The target is the chaperone NapD from Xanthomonadales, and the starting design is a 63-residue minibinder. All structures and binding outcomes here are computed, and none comes from an assay.

Target sequence: MGLRRLGIPDDRRATGCAVVNWHIASLVVRCHPDRTAALRAHFDRAPECCVRAAENGRLVLLVEGENEFLLADRFEAIRATPGVLAADLVHHEIDTDEVADDLHAP

Starting design: PPSRIFRYFNDRFGGPAGQQLAIVLPKLADFQRRRRRRGAASAAEAEEEAELEREVLQLLRQL

In silico complex, binder last:
């Protein structure tokens, strides 16, 4: 029986109760210039990514998630989006400062 | 190590603009993380973030 649906933190054998590692990745996405505005609007609707720049067939996206596998799924979904000619990872960061502060504070 | 940042370079991003993107984008990510945790940014933080976004656009034009 799950501990979900009441907003109470459940058993975190999966992720979610305490996000101890936060992942952020940045990507450059290429498309035809005439698709830039449409792709920007598409990515603006996706809650797991944030468009930081878009111009002339190039977009910069930040993607966040609680683990590396979610980021990989998002990256593959972005790469497979109709109109995307290429998606290239620029940086990937694991935020361990939050882990050190949040988990070890008495 | 306290934080881990992995920067990726390939033939498409191996030039100076791509290397600079790998420096600037972690700074933008830091502002995005702070905003998620704190909600609102100060005027000074918002201006600094806007400057970084302008730098990203200039770098995109060089790719």
């Amino acid at each position: 029986m799950g501990l979900r649906r009441l907003g109470i933190p459940d058993d975190r054998r999966a992720t979610g109760c305490a996000v101890v590692n936060w992942h952020i990745a940045s990507l450059v996405v290429r498309c035809h210039p005439d698709r830039t505005a449409a792709l920007r609007a598409h990515f603006d609707r996706a809650p797991e990514c944030c468009v930081r720049a878009a111009e002339n067939g190039r977009l910069v996206l930040l993607v966040e998630g609680e683990n590396e596998f979610l980021l990989a799924d998002r990256f593959e979904a972005i790469r497979a989006t109709p109109g995307v000619l290429a998606a290239d990872l620029v940086h990937h960061e694991i935020d361990t400062d939050e882990v050190a502060d949040d988990l070890h504070a008495p | 190590p306290p934080s881990r940042i992995f920067r990726y370079f390939n033939d498409r991003f191996g030039g100076p603009a791509g290397q600079q993107l790998a420096i600037v984008l972690p700074k933008l990510a830091d502002f995005q993380r702070r905003r998620r945790r704190r909600g609102a940014a100060s005027a000074a933080e918002a201006e600094e973030e806007a400057e970084l976004e302008r730098e990203v656009l200039q770098l995109l034009r060089q790719l």

The binder's N-terminal strand pairs with the target's strand from Val90 to Thr96, and its two helices lie across the neighboring sheet. Binder Leu25, Val56 and Leu60 gather around target Val60, while binder Gln32 hydrogen-bonds to target Arg52 and Glu64. Arginines on the first helix meet target carboxylates, and glutamates on the second meet target Arg52. Substitutions always refer to the binder, and the starting design is the first running best.

## Design 1

The binder with Pro2Asp, Tyr8Glu, Leu25Phe and Leu28Phe should bind far less avidly than the running best. Glu8 gives up the tyrosine's contacts along target Leu89 to His92, and Asp2 loses the hydrogen bond to target Thr96. Phe25 reaches more of the sheet and Phe28 stays against target Arg52, but the binder shifts and its strand pairing comes apart, probably the main cost.

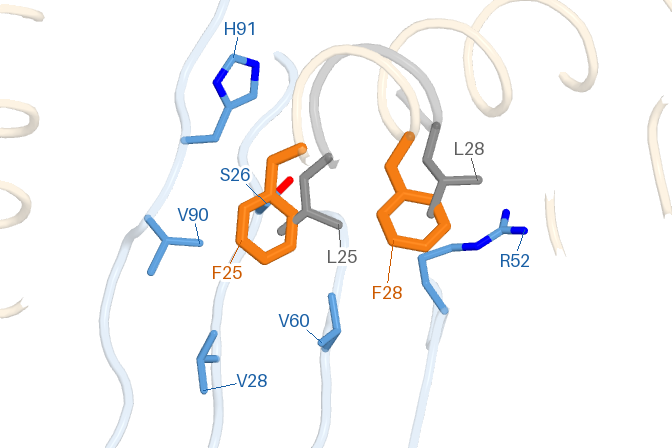
Leu25Phe and Leu28Phe near target Ser26, Val28, Arg52, Val60, Val90 and His91, with old side chains gray, new ones orange and target residues blue. In every panel, a dashed line is a polar contact in that particular model; the text follows the consensus of the predictions, so the two can differ.

## Design 2

As far as binding goes, Glu53Gln with Leu60Asp is predicted to be highly detrimental. No reliable placement of the binder emerges. Glu53 formed a salt bridge with target Arg52, and Leu60 lay against target Arg58 and Val60. The pair removes a charge attraction and puts a carboxylate, which is costly to bury, at a greasy contact.

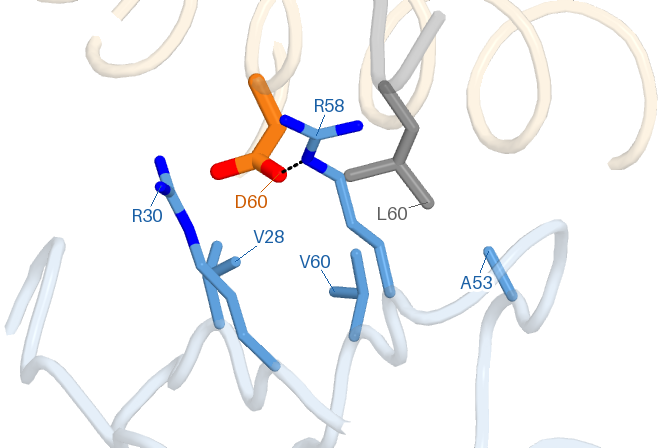
Leu60Asp with target Val28, Arg30, Ala53, Arg58 and Val60.

## Design 3

It seems from the model that Leu25Ser and Leu63Phe, placed in the running best, are very unfavorable to binding. The complex cannot be modelled with confidence. Leu25 covered target Ser26, Val60 and Val90, and a small polar serine would likely leave that patch unfilled. Phe63 also adds bulk where leucine touched target Val28.

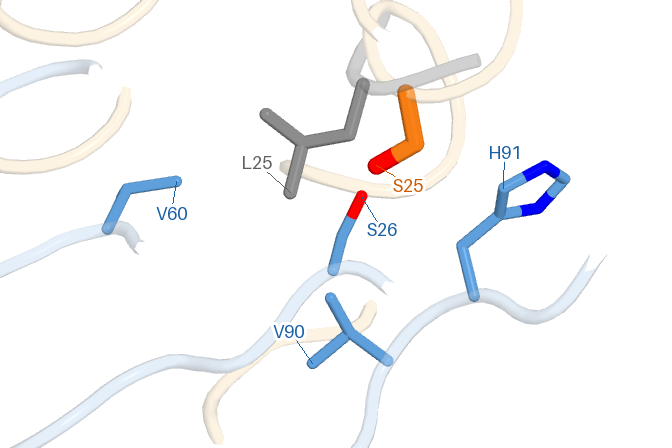
Leu25Ser with target Ser26, Val60, Val90 and His91.

## Design 4

With Arg36Met and Glu49Tyr applied, predicted binding is reduced. Arg36 rested on target Trp22 and paired with target Glu64, whereas methionine only grazes Glu64. Tyr49 hydrogen-bonds to target Arg52 and leans on it, but without the glutamate's charge. Neutral side chains may be poor replacements for these salt bridges.

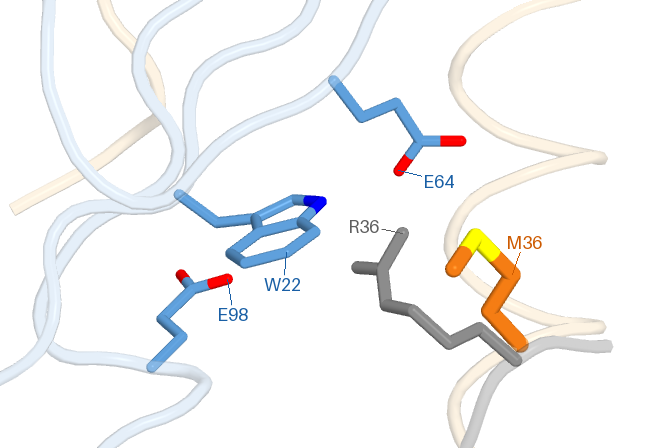
Arg36Met with target Trp22, Glu64 and Glu98.

## Design 5

In the computation, Leu25Trp, Gln32Tyr, Arg36Met and Arg37Asp appear to compromise binding severely. The binder finds no dependable position. Large rings may crowd the sites where Leu25 met the sheet and Gln32 bonded to target Arg52 and Glu64. The other substitutions strip positive charge from a helix facing acidic target residues.

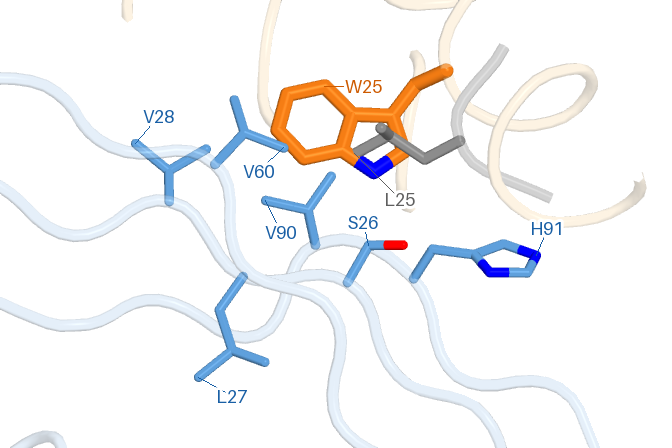
Leu25Trp with target Ser26, Val28, Val60, Val90 and His91.

## Design 6

The binder with Pro1Gly and Phe13Lys is expected to bind more avidly than the running best. Phe13 lay against target Val28 and Asp88; lysine lets go of the valine but forms a salt bridge with the aspartate. Gly1, like the proline, hardly meets the target. The strand pairing also slips, with binder Ser3 now bonding to target Ile94 and Thr96. Either the charge pair or the rearrangement could explain the gain. Both substitutions carry forward in the new running best.

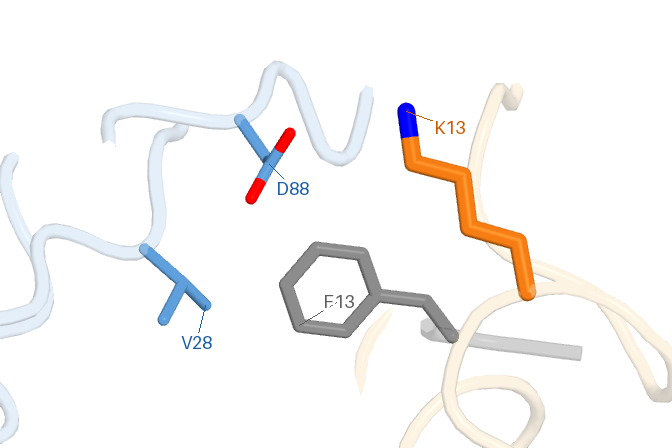
Phe13Lys with target Val28 and Asp88.

## Design 7

For binding, the combination of Phe9Tyr, Lys13Pro, Arg36Leu and Arg61Phe is computed to be strongly detrimental. Phe9 sat among target Val28, Asp88, Leu89 and Val90, with a backbone bond to Val90, but tyrosine ends up against target His91 as the binder shifts. The other substitutions remove salt bridges to target Asp88, Glu64 and Glu55, respectively. Binder Ser3 loses its hydrogen bonds too, so the damage looks widely spread.

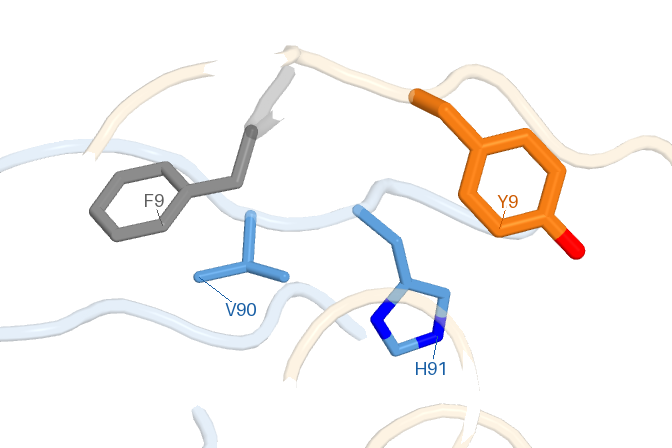
Phe9Tyr with target Val90 and His91, the old binder overlaid on the new pose.

## Design 8

Pro2Arg, Asn10Pro, Lys13Leu and Leu57Ala, placed in the running best, seem favorable to predicted binding. Residue 2 trades contact with target Glu93 for backbone pairing with target Thr96, and binder Ser3 now bonds to Glu93. Pro10 rests on target Asp88, where asparagine had no lasting contact. Leu13 exchanges the lysine's salt bridge for nonpolar contact with target Val28, so that bridge is evidently dispensable. Ala57 still touches target Glu55.

A better seated strand and loop may explain the gain, though no single substitution can be credited. All four carry forward in the new running best.

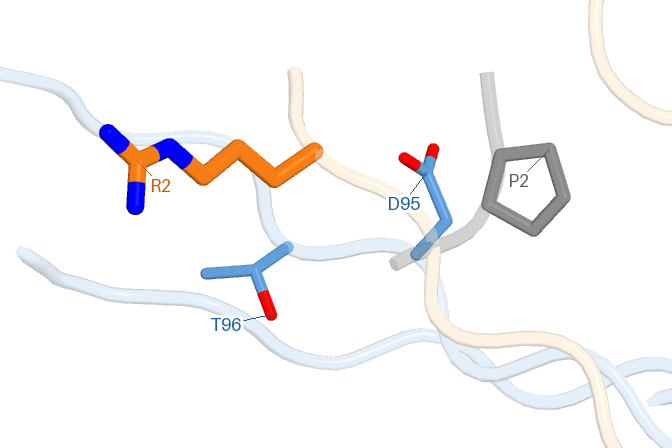
Pro2Arg with target Asp95 and Thr96, the old binder overlaid on the new pose.

## Design 9

With Arg4Gln, Tyr8Phe, Pro10Leu and Arg36Gln applied, the model suggests reduced binding. Gln4 keeps the backbone bond to target Ile94, and Phe8 keeps the tyrosine's contacts. Leu10 moves from target Asp88 to Val90, and nearby binder Arg12 loses its hold on target Arg30 and Ala86. Gln36 hydrogen-bonds to target Glu64 but leaves Trp22. The loop and position 36 are thus the likelier sources of the loss.

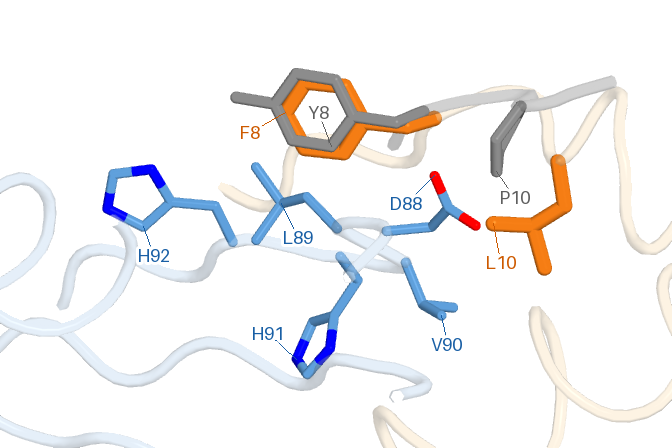
Tyr8Phe and Pro10Leu with target Asp88, Leu89, Val90, His91 and His92.

## Design 10

By prediction, Arg4Tyr, Leu28Asp, Ala29Trp and Leu63Tyr appear to compromise binding heavily. No trustworthy complex results. Ala29 fitted against target Ile24 and Leu62, where tryptophan probably lacks room. Asp28 removes the leucine surface that met target Arg52, and its opposite charge does not rescue the design. The tyrosines replace residues that bonded to target Ile94 and Arg58, and their effects cannot be separated.

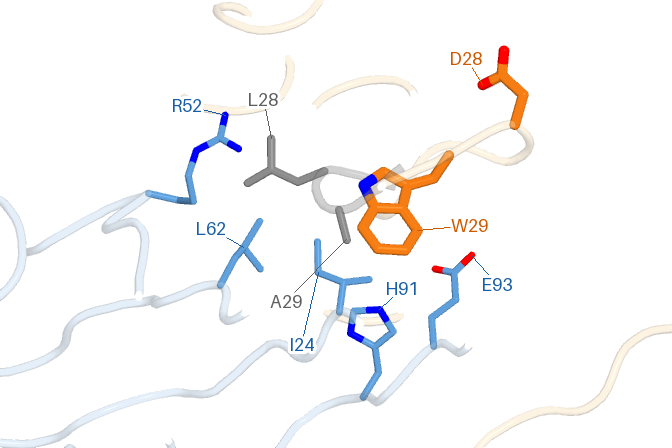
Ala29Trp and Leu28Asp, overlaid on the earlier pose, with target Ile24, Arg52, Leu62, His91 and Glu93.

## Design 11

The binder with Tyr8Arg and Leu28Met should bind less avidly than the running best. Met28 preserves the contact with target Arg52, but Arg8 only brushes target Val90 and His91. The strand slides, so that binder Arg7 and Phe9 pair with target His92 and Val90. As with the earlier glutamate, a charged side chain at position 8 seems unable to do the ring's job.

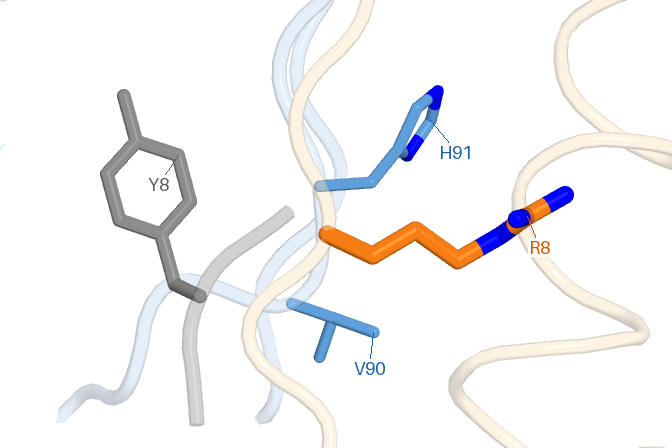
Tyr8Arg with target Val90 and His91, the old binder overlaid on the new pose.

## Design 12

As far as predicted binding goes, Ser3Thr with Tyr8Phe is about neutral, and the running best stands. Thr3 still touches target Glu93, though without the serine's hydrogen bond. Phe8 retains the contacts along target Leu89 to His92 and the backbone bond to Val90. This suggests that the ring matters more than its hydroxyl.

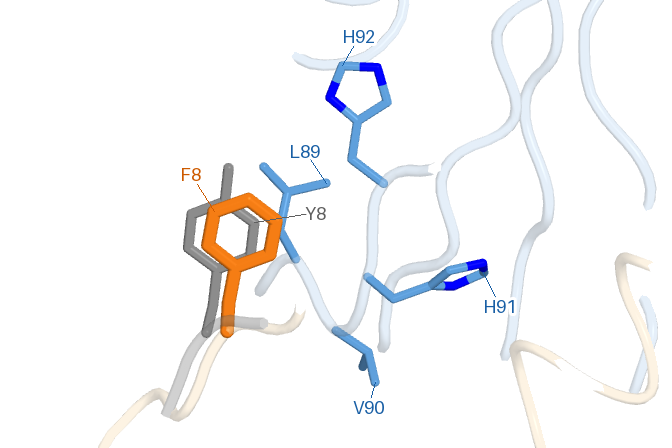
Tyr8Phe with target Leu89, Val90, His91 and His92.

## Design 13

Placed in the running best, Gln32Arg and Leu60Glu look very unfavorable to modelled binding. The binder's placement becomes uncertain. Gln32 fitted against target Ile24, Cys50 and Leu62 while bonding to both Arg52 and Glu64; arginine is longer and could repel Arg52. Leu60 nestled among target Ala53, Glu55, Arg58, Leu59 and Val60, a site that glutamate, like aspartate before it, probably suits poorly.

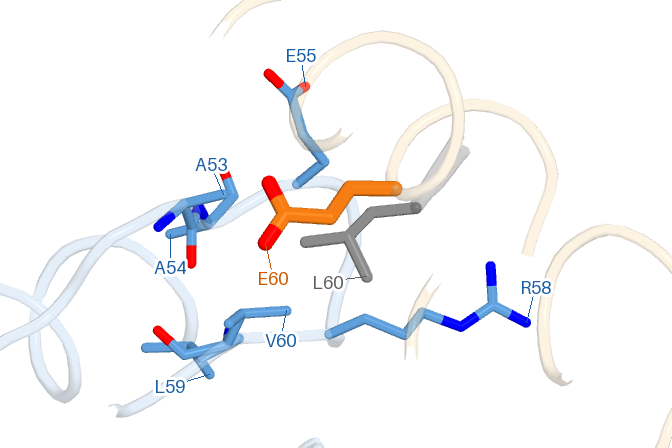
Leu60Glu, overlaid on the earlier pose, with target Ala53, Glu55, Arg58, Leu59 and Val60.

## Design 14

With Arg2Ile, Leu21Phe, Leu28Tyr and Arg36Met applied, binding is expected to be sharply reduced. No convincing pose remains to explain why. Arg2 paired through its backbone with target Thr96, and Arg36 lay on target Trp22; replacing them lowers the positive charge near an acidic region. The rings add bulk where Leu21 skimmed target Val28 and Val90 and where Leu28 met target Arg52.

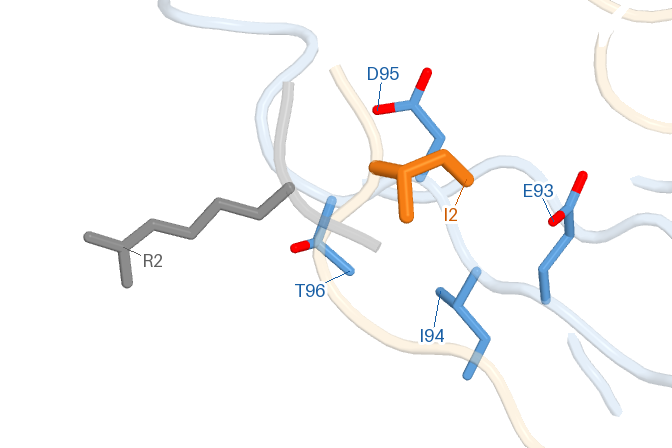
Arg2Ile with target Glu93, Ile94, Asp95 and Thr96.

## Design 15

According to the model, Ile5Phe, Arg36Asp, Arg37Glu and Glu53Gln appear to weaken binding greatly. Asp36 sits near target Glu64 where arginine lay on Trp22. Glu37 faces target Asp95 where arginine formed salt bridges with Asp95 and Asp97. Both create like-charge pairs, a plausible cause of the drop. Gln53 trades its salt bridge with target Arg52 for a bond to that residue's backbone, and residue 5 exchanges contact with target Glu93 for pairing with Ile94.

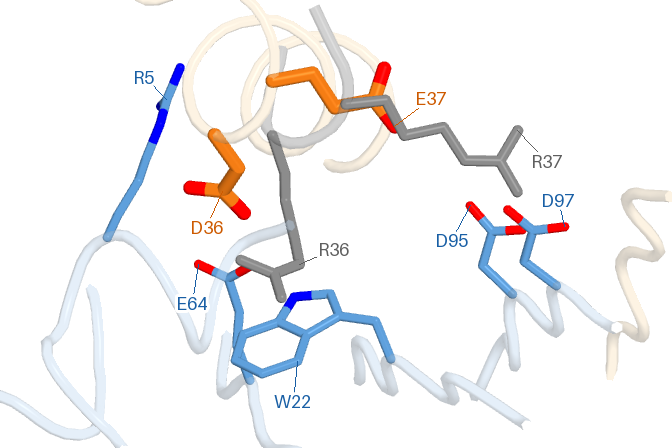
Arg36Asp and Arg37Glu with target Arg5, Trp22, Glu64, Asp95 and Asp97.

## Design 16

The binder with Gly1Gln, Leu13Phe, Gln32Ala and Arg35Ala is predicted to bind much less avidly than the running best. Gln1 remains peripheral, and Phe13 touches target Asp88 as well as Val28. Ala35 removes a positive charge near target Arg52, which might be expected to help. Ala32, however, is too short to keep the hydrogen bonds to target Arg52 and Glu64 or to reach Ile24 and Cys50, making it the leading suspect.

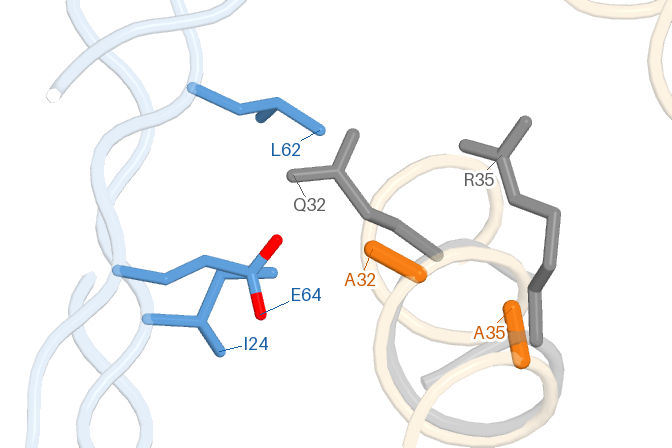
Gln32Ala and Arg35Ala with target Ile24, Leu62 and Glu64, the old binder overlaid on the new pose.

## Design 17

In terms of computed binding, Pro10Phe, Leu25Trp, Pro26Leu and Arg36Asp are together highly detrimental. The model cannot settle on a bound arrangement. The prolines touched target Asp88 and His91, and their replacements may alter the local backbone. Trp25 could again overfill the site at target Ser26, Val60 and Val90, while Asp36 would bring negative charge toward target Glu64.

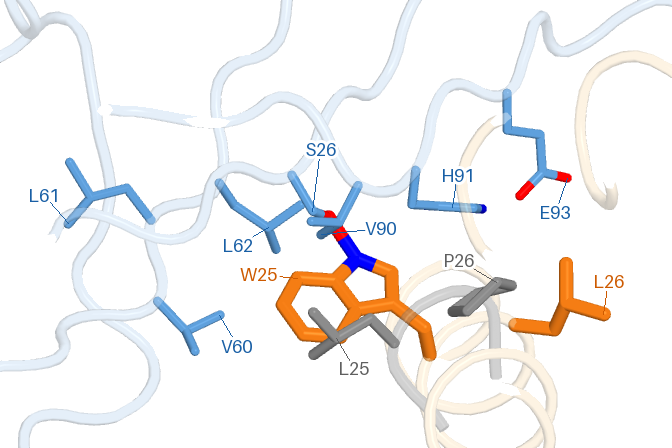
Leu25Trp and Pro26Leu with target Ser26, Val60, Leu62, Val90, His91 and Glu93.

## What the target wants

Design 8 is the best overall, with a confidently modelled interface and far better predicted binding than the start. It carries Pro1Gly, Pro2Arg, Asn10Pro, Phe13Leu and Leu57Ala.

Final sequence: GRSRIFRYFPDRLGGPAGQQLAIVLPKLADFQRRRRRRGAASAAEAEEEAELEREVAQLLRQL

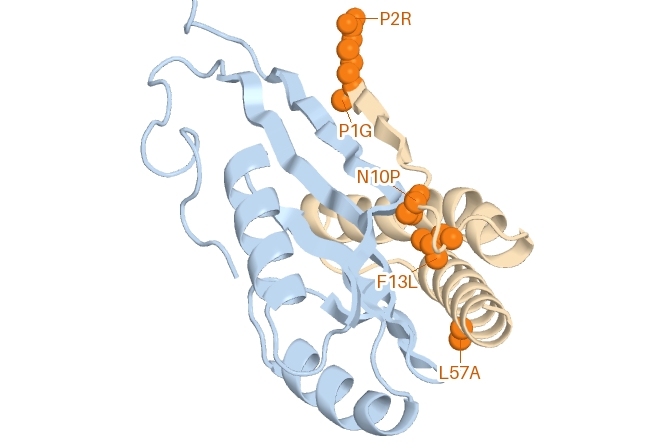
The final complex, with the target pale blue, the binder pale orange and side chains that differ from the start as orange spheres.

The predictions favor a binder strand paired with target Val90, His92, Ile94 and Thr96 through positions 8, 6, 4 and 2, with tyrosine or phenylalanine at 8. In the following loop, the best design sets Pro10 against target Asp88 and Leu13 against target Val28.

On the helices, they favor leucines at 25 and 60 around target Val60, a small residue at 29, and glutamine at 32 linking target Arg52 and Glu64. Arginines at 33, 36 and 37 suit the target region of Trp22, Glu64, Glu93, Asp95 and Asp97, while glutamates at 49 and 53 complement target Arg52.

Because substitutions always came in groups, these preferences are inferences. The predictions argue against charge at 8, acids at 36, 37 or 60, rings at 25 or 29, serine at 25, and replacing Gln32 or Arg36.